# Side-chain requirements of a minibinder against a Rhodococcus ANTAR domain protein

## The starting interface

The starting design was an 89-residue helical minibinder that lay against an ANTAR domain-containing protein from Rhodococcus. All structures and binding effects described here were computed rather than measured.

Target sequence: MSDSQRTQIDIGVGILVGLCGYSPDEAFAELTAFAHRHKVGLISTTKALTLLAQTAPTTAGIENSATEAARLRWHSILQRADPQIIEHAA

Starting design: SEIKKIIKEFIEDLIKILIAKGSKVFRENYSKPKDVIFKFAIKFLEKDIDVDPEEVEKALKSYGLSDKDIDEVIKLLYKVIWKTLKELN

Backbone model:
């Protein structure tokens, strides 16, 4: 198992634990359910979530189906950090 | 060795799922599902735990598995990944 891939999944799990109050099992279940439903890679999913958490007001330079889907799913939680990105709610 | 045990259990569970579902394709082409199973086992032994549902669907559809069976394999892969990560922690 790649240390980079393990680290990516652990970071994504940690983000959901911290922001949503999930257990680690629940956080992983949500990550994989998201990846499965949207037909995106698991590592791409965790990277998209990490990027959104790091740069909630700005996600310039990275646009793909995983990032768009993650924004839709977790947008409201990430918006609590910076409401400026919702100047127009769409 | 714990990773090898996890992979062995994954292969056993996958075979049971395919046999229990009564897949006509599996019964008629038993060797083809084994090739796909070995591909995933080799992937895990090479420490690649990324799962891309589109890649899994392409591989399993080419061997005639239904969408429902493919979803079960994807869920099994996620379960194996999580067990592997918890063993390393």
């Amino acid at each position: 198992m790649s240390d980079s891939q393990r680290t990516q999944i652990d970071i994504g799990v940690g983000i959901l634990v911290g922001l949503c109050g999930y257990s680690p099992d629940e956080a992983f279940a949500e990550l994989t359910a998201f990846a499965h439903r949207h037909k995106v890679g698991l590592i791409s999913t965790t990277k998209a979530l990490t990027l959104l958490a790091q740069t909630a007001p700005t996600t310039a330079g990275i646009e793909n189906s995983a990032t768009e889907a993650a924004r839709l799913r977790w947008h409201s939680i990430l918006q609590r950090a910076d409401p400026q990105i919702i100047e127009h709610a769409a | 060795s714990e990773i090898k045990k996890i992979i062995k259990e994954f292969i056993e569970d996958l075979i049971k799922i395919l046999i229990a579902k009564g897949s006509k394709v599996f019964r008629e082409n038993y060797s083809k599902p084994k090739d796909v199973i070995f591909k995933f086992a080799i992937k895990f032994l090479e420490k690649d735990i990324d799962v891309d549902p589109e890649e899994v669907e392409k591989a399993l559809k080419s061997y005639g598995l239904s969408d429902k069976d493919i979803d079960e394999v994807i869920k099994l892969l996620y379960k194996v990944i999580w067990k592997t990560l918890k063993e390393l922690n």

The binder's loop from Asp48 to Val51 met target Gln5, Ile9, Leu42 and Ile43, and its third helix reached target Lys39. Its fourth helix ran from target His36 past Thr32 and Phe28 to Asp25 and Arg6. Each candidate carried substitutions in the binder and was compared with the template, the best design up to that point.

## The loop and the fourth helix

Asp48→Gly was predicted to be severely damaging. The loop aspartate had formed a hydrogen bond with target Gln5, and without it the binder could not be placed reliably. Glycine removes the side chain and also loosens the backbone, and either effect may have contributed.

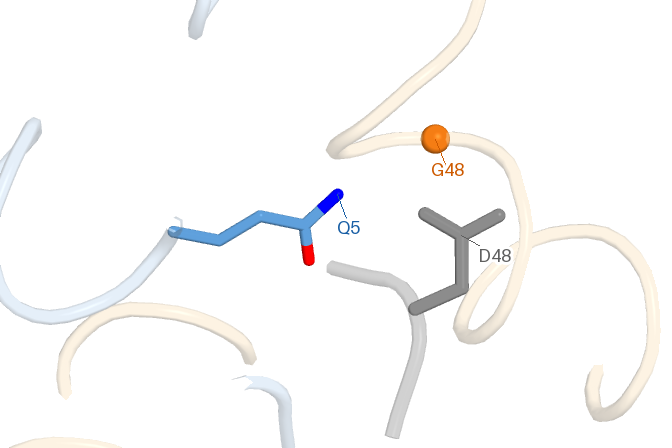
Asp48→Gly overlaid on the template's pose near target Gln5, with the old side chain gray, the new residue orange and target residues blue. Each close-up shows one of several predicted models, with close polar atoms joined by dashes; the text goes by what most predictions agree on, which may be fewer bonds.

Pro53→Ala with Lys86→Leu left predicted affinity about the same, and the template was retained. Position 53 shifted its contact from target Lys39 to His36, while Leu86 only grazed target Asp25, the lysine's salt-bridge partner. Binder Phe44 also took over from Ile49 against target Gln5 and Ile9. The salt bridge appeared dispensable, although this rearrangement could have offset its loss.

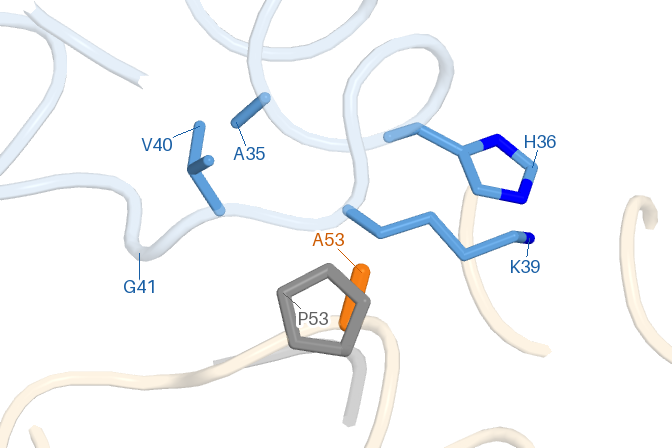
Pro53→Ala with target Ala35, His36, Lys39, Val40 and Gly41.

Predicted affinity fell sharply with Trp82→Glu. On the fourth helix, the tryptophan had rested against target Val13, Pro24, Asp25 and Phe28 and donated a hydrogen bond to Asp25. The candidate yielded no dependable complex, plausibly because glutamate covers little of this nonpolar patch and brings a negative charge close to another.

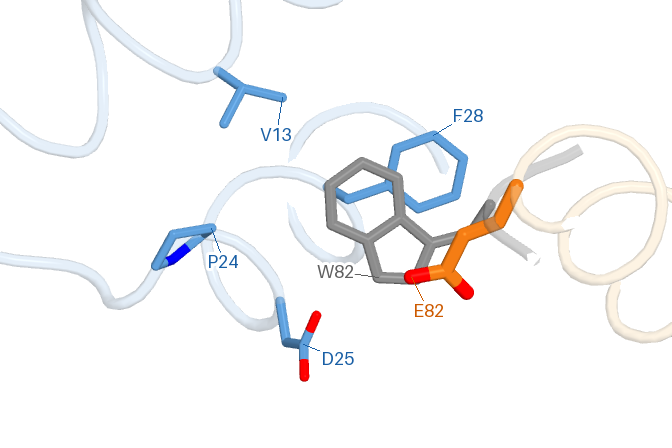
Trp82→Glu with target Val13, Pro24, Asp25 and Phe28.

The calculation strongly disfavored Asp50→Ala combined with Ile81→Arg. In the template, Asp50 had hydrogen-bonded to the backbone of target Leu42 and Ile43, and Ile81 had leaned on target Phe28. The pair removed a polar anchor and put charge at a hydrophobic contact. No convincing binding mode emerged, and this candidate could not separate the two effects.

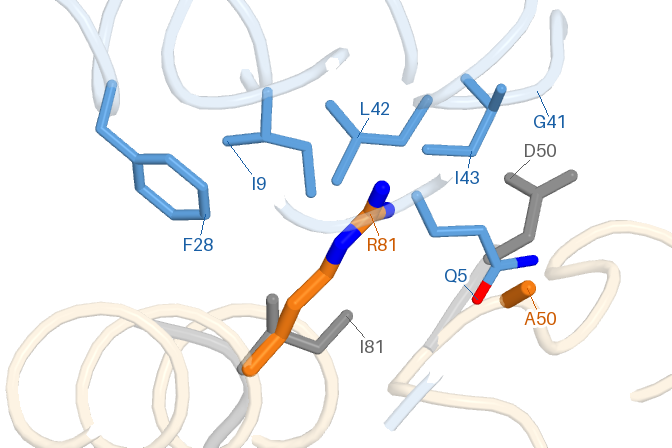
Asp50→Ala and Ile81→Arg overlaid on the template's pose, with target Phe28, Gly41, Leu42 and Ile43.

Pro53→Val with Tyr78→Met gave a far poorer predicted binder. The proline had touched target Lys39 from the beginning of the third helix, and the tyrosine had lain across target Thr32 and His36. Losing either rigid ring might have spoiled the fit, but the candidate's placement was too uncertain to tell.

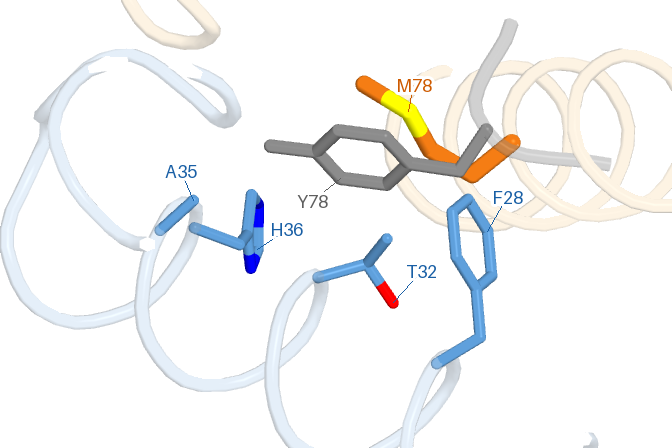
Tyr78→Met with target Phe28, Thr32, Ala35 and His36.

Lys47→Trp together with Ile81→Tyr was predicted to weaken binding greatly. Loop residue Lys47 had only skimmed target Ser2 and Gln5, whereas Ile81 sat directly against target Phe28. The bulky aromatic groups may have crowded the interface, though there was no trustworthy structure in which to check this. The starting design remained the template.

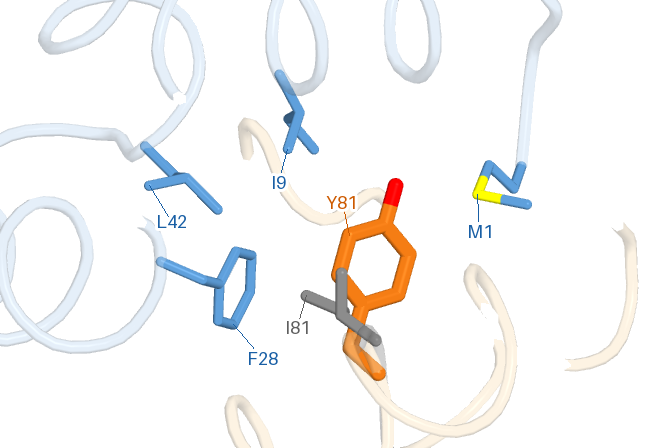
Ile81→Tyr with target Met1, Ile9, Phe28 and Leu42.

## The target surface from Thr32 to Ser44

Asp52→Asn was favored by the calculation, and this candidate became the template. The loop aspartate had brushed target Lys39 and Gly41, and the neutral amide added only a light touch on Val40. Elsewhere, binder Asp50 settled against target Gly41, and target Met1 gained a backbone hydrogen bond with binder Glu46 and a contact with binder Thr84. The benefit may have come from an adjustment of the loop, since the asparagine's own contacts explained little.

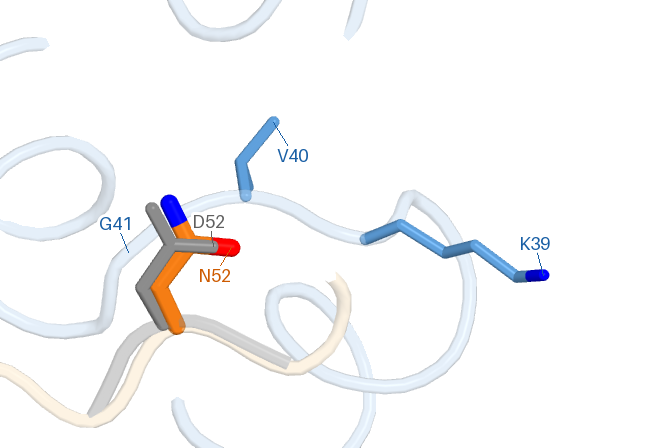
Asp52→Asn with target Lys39, Val40 and Gly41.

With Asp50→Glu and Glu57→Asp, predicted affinity fell. The longer Glu50 kept the hydrogen bonds to the backbone of target Leu42 and Ile43 and added bonds to Ser44. On the third helix, however, the shorter Asp57 lost the salt bridge to target Lys39, and binder Glu46 and Ile49 released target Met1. Preserving charge was thus insufficient, although neither substitution could be blamed individually.

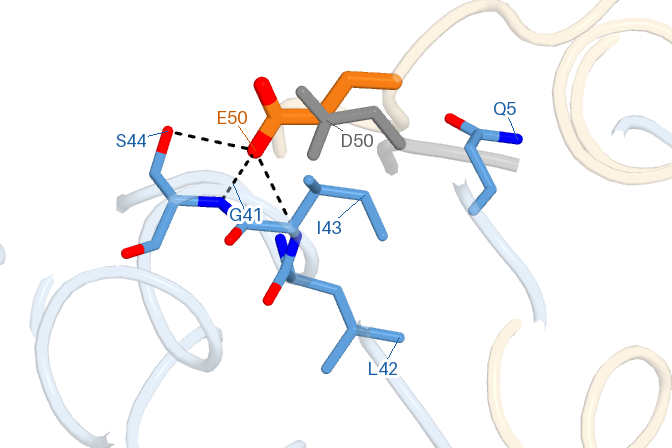
Asp50→Glu with target Gln5, Gly41, Leu42, Ile43 and Ser44.

Ile74→Thr, on the fourth helix, was predicted to weaken binding. Threonine still touched target His36, but binder Lys75 and Tyr78 no longer did, and the bond between binder Glu46 and target Met1 disappeared. The larger, nonpolar isoleucine probably helped seat this stretch of helix against the histidine.

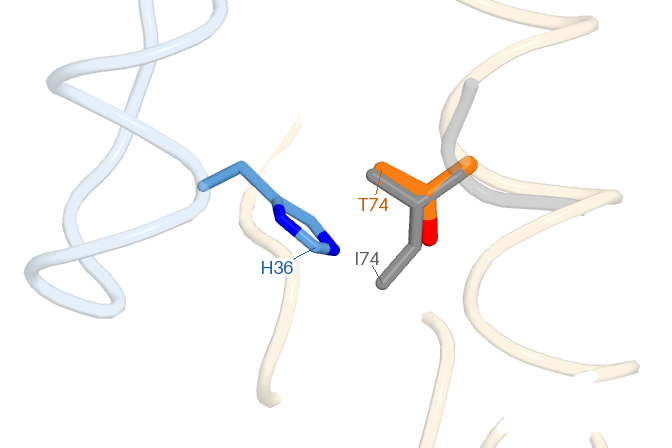
Ile74→Thr beside target His36.

The candidate carrying Pro53→Leu and Tyr78→Phe was a much poorer predicted binder. Leu53 kept the proline's contact with target His36 but lost Lys39, while Phe78 stayed on target Thr32 and exchanged His36 for Leu42. The backbone hydrogen bond between binder Val51 and target Leu42 also broke. This suggested a disturbed loop, whether through loss of the proline's constraint, the tyrosine's hydroxyl or both.

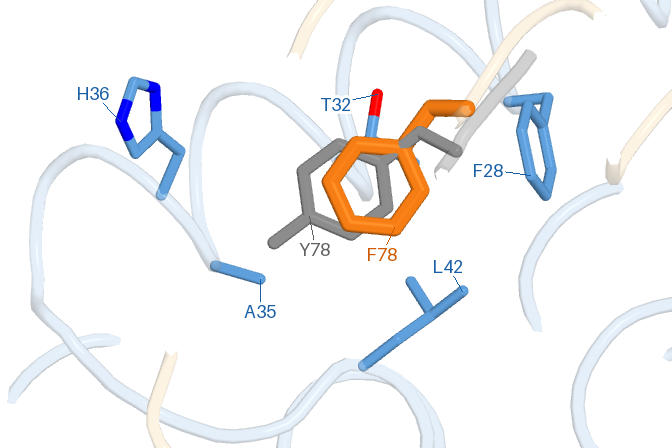
Tyr78→Phe with target Phe28, Thr32, Ala35, His36 and Leu42.

## The binder's C-terminal end and aromatic face

Predicted affinity rose with Lys86→Asn and Asn89→Gln, and both joined Asn52 in the template. Asn86 gave up the salt bridge to target Asp25 and found no stable partner, while Gln89 retained only a faint contact with target Arg6 in place of a hydrogen bond. Binder Glu46 also lost its bond to target Met1. These losses did not explain the improvement, but they suggested that the peripheral polar links were expendable.

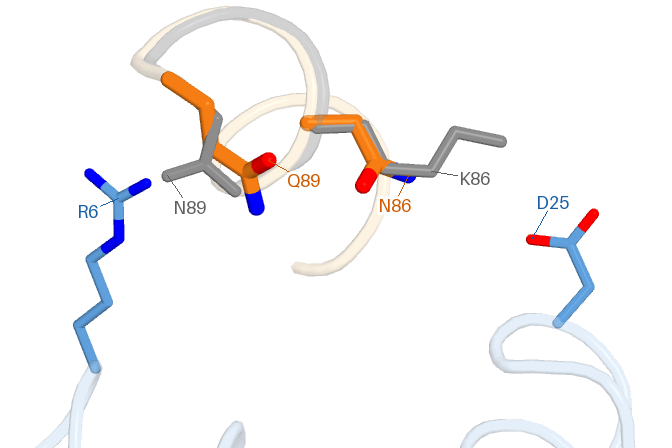
Lys86→Asn and Asn89→Gln with target Arg6 and Asp25.

Trp82→His was predicted to be highly damaging. Histidine preserved the hydrogen bond to target Asp25 and the contact with Phe28, but its smaller ring no longer reached Val13 or Pro24. Together with the glutamate result, this implied that position 82 depended on the broad nonpolar surface of the indole, for which a hydrogen bond was no replacement.

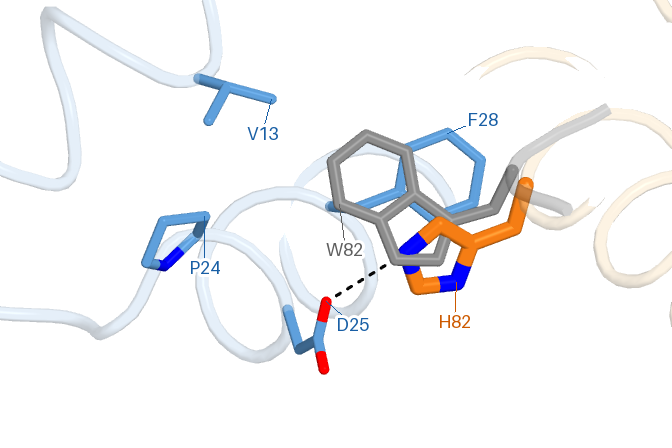
Trp82→His with target Val13, Pro24, Asp25 and Phe28.

Combining Ile49→Asn with Tyr78→Leu lowered predicted affinity steeply. In the loop, Asn49 made a backbone hydrogen bond to target Gln5 but lost the isoleucine's packing against Met1 and Gln5. Leu78 reached only target Thr32, where tyrosine had also covered His36 and Leu42. Reduced packing was a likely cause, with the share of each position unresolved.

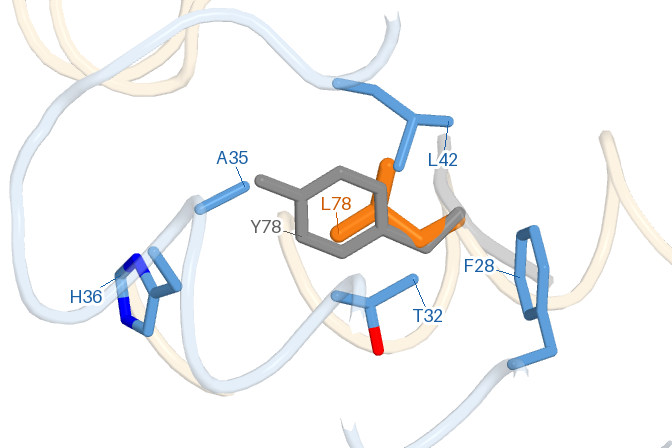
Tyr78→Leu with target Phe28, Thr32, Ala35, His36 and Leu42.

## The loop centre and the edges of the interface

Asp50→Ser was heavily disfavored by the calculation. Serine merely grazed target Gly41 and did not reproduce the aspartate's hydrogen bonds to the backbone of target Leu42 and Ile43. Binder Val51, Asn52 and Pro53 also lost links to target Leu42, Gly41 and Lys39, respectively, and new contacts elsewhere did not compensate. A carboxylate is well suited to accepting bonds from consecutive backbone NH groups, and here it seemed to hold the adjoining segment in register.

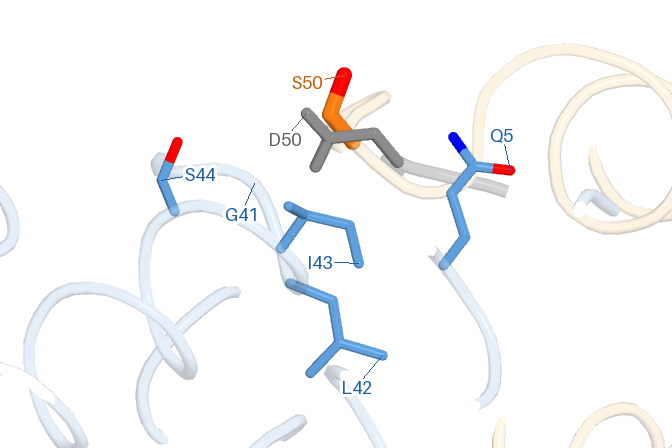
Asp50→Ser with target Gln5, Gly41, Leu42, Ile43 and Ser44.

Asp71→His with Lys75→Thr was predicted to be tolerated, without a gain that would change the template. His71 stayed against target His36 but lacked the aspartate's hydrogen bond, and Thr75 made no lasting contact where the lysine had touched that histidine. Binder Glu57 formed a new hydrogen bond to target His36, perhaps making up for these losses on the fourth helix.

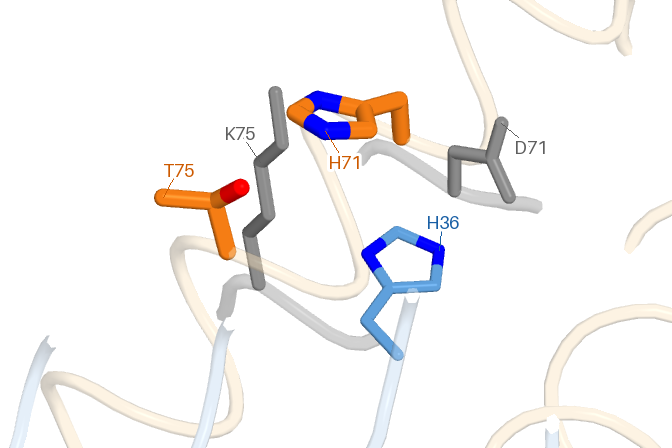
Asp71→His and Lys75→Thr beside target His36.

On its own, Asp50→Ala was predicted to weaken binding drastically. A methyl group cannot accept hydrogen bonds from the backbone of target Leu42 and Ile43, and the binder found no well-defined position. This agreed with the serine result and suggested that Ala50 could have sufficed for the earlier loss alongside Arg81, leaving the arginine's own effect unknown.

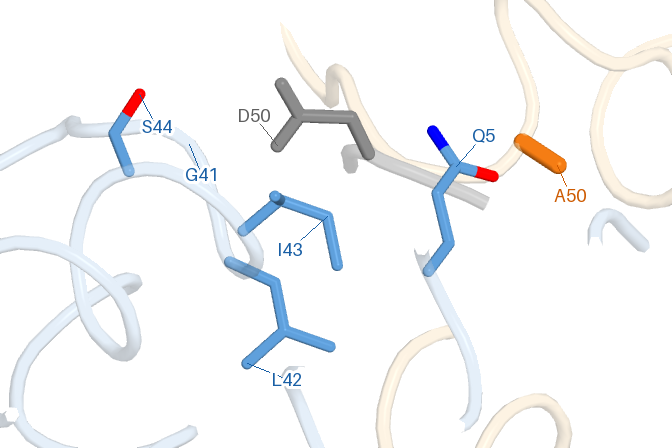
Asp50→Ala overlaid on the template's pose, with target Gln5, Gly41, Leu42, Ile43 and Ser44.

Ile3→Arg with Glu54→Lys was predicted to be advantageous, and both were kept. On the first helix, Arg3 reached target Met1, whereas the isoleucine had made no consistent contact. On the third, Lys54 lay against target Lys39 as the glutamate had. Placing one lysine near another offered no obvious electrostatic benefit, so the new contact was a possible explanation, but neither substitution was tested alone.

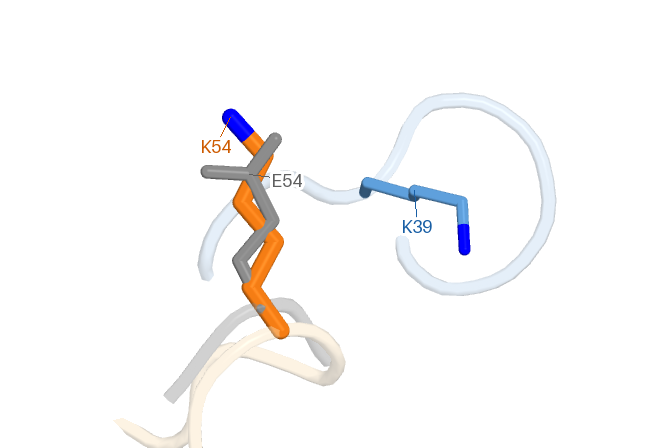
Glu54→Lys beside target Lys39.

## The interface as a whole

This last candidate was the best overall and a far better predicted binder than the starting design. It carried Ile3→Arg, Asp52→Asn, Glu54→Lys, Lys86→Asn and Asn89→Gln, and its interface was modelled with confidence.

Final design: SERKKIIKEFIEDLIKILIAKGSKVFRENYSKPKDVIFKFAIKFLEKDIDVNPKEVEKALKSYGLSDKDIDEVIKLLYKVIWKTLNELQ

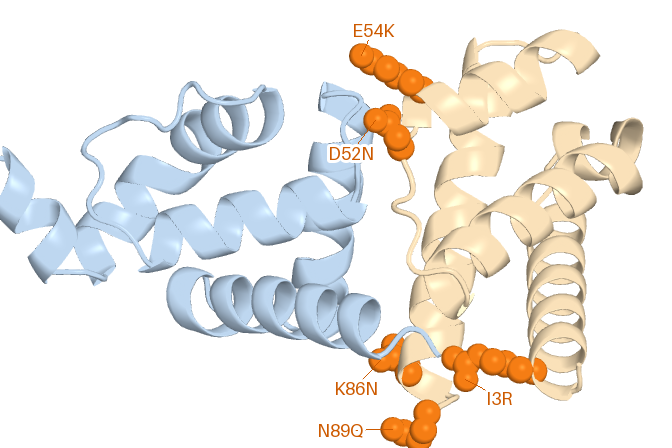
The final complex, with the target pale blue, the binder pale orange and side chains that differ from the start shown as orange spheres.

The predictions favored a binder built around a polar anchor and an aromatic one. Position 50 called for a carboxylate, with aspartate bonding to the backbone of target Leu42, Ile43 and Ser44 in the final model, beside the backbone pairing of binder Val51 with target Leu42. Glutamate made similar bonds but appeared only in a disfavored pair. Position 82 called for tryptophan, which spanned target Ile9, Val13, Pro24 and Phe28 while bonding to Asp25.

Around these anchors, the calculation preferred Asp48 to glycine near target Gln5, and nonpolar Ile74 to threonine against target His36. It also supported keeping binder Tyr78 on target Thr32, a hydrophobic Ile81, and Glu57 within reach of target Lys39, although this evidence came only from paired substitutions. The predicted gains arose at the margins, from a neutral amide at position 52 and from the pairs at 86 and 89 and at 3 and 54. The clearest changes to avoid were glycine at 48, a small uncharged residue at 50, and a smaller or acidic side chain at 82.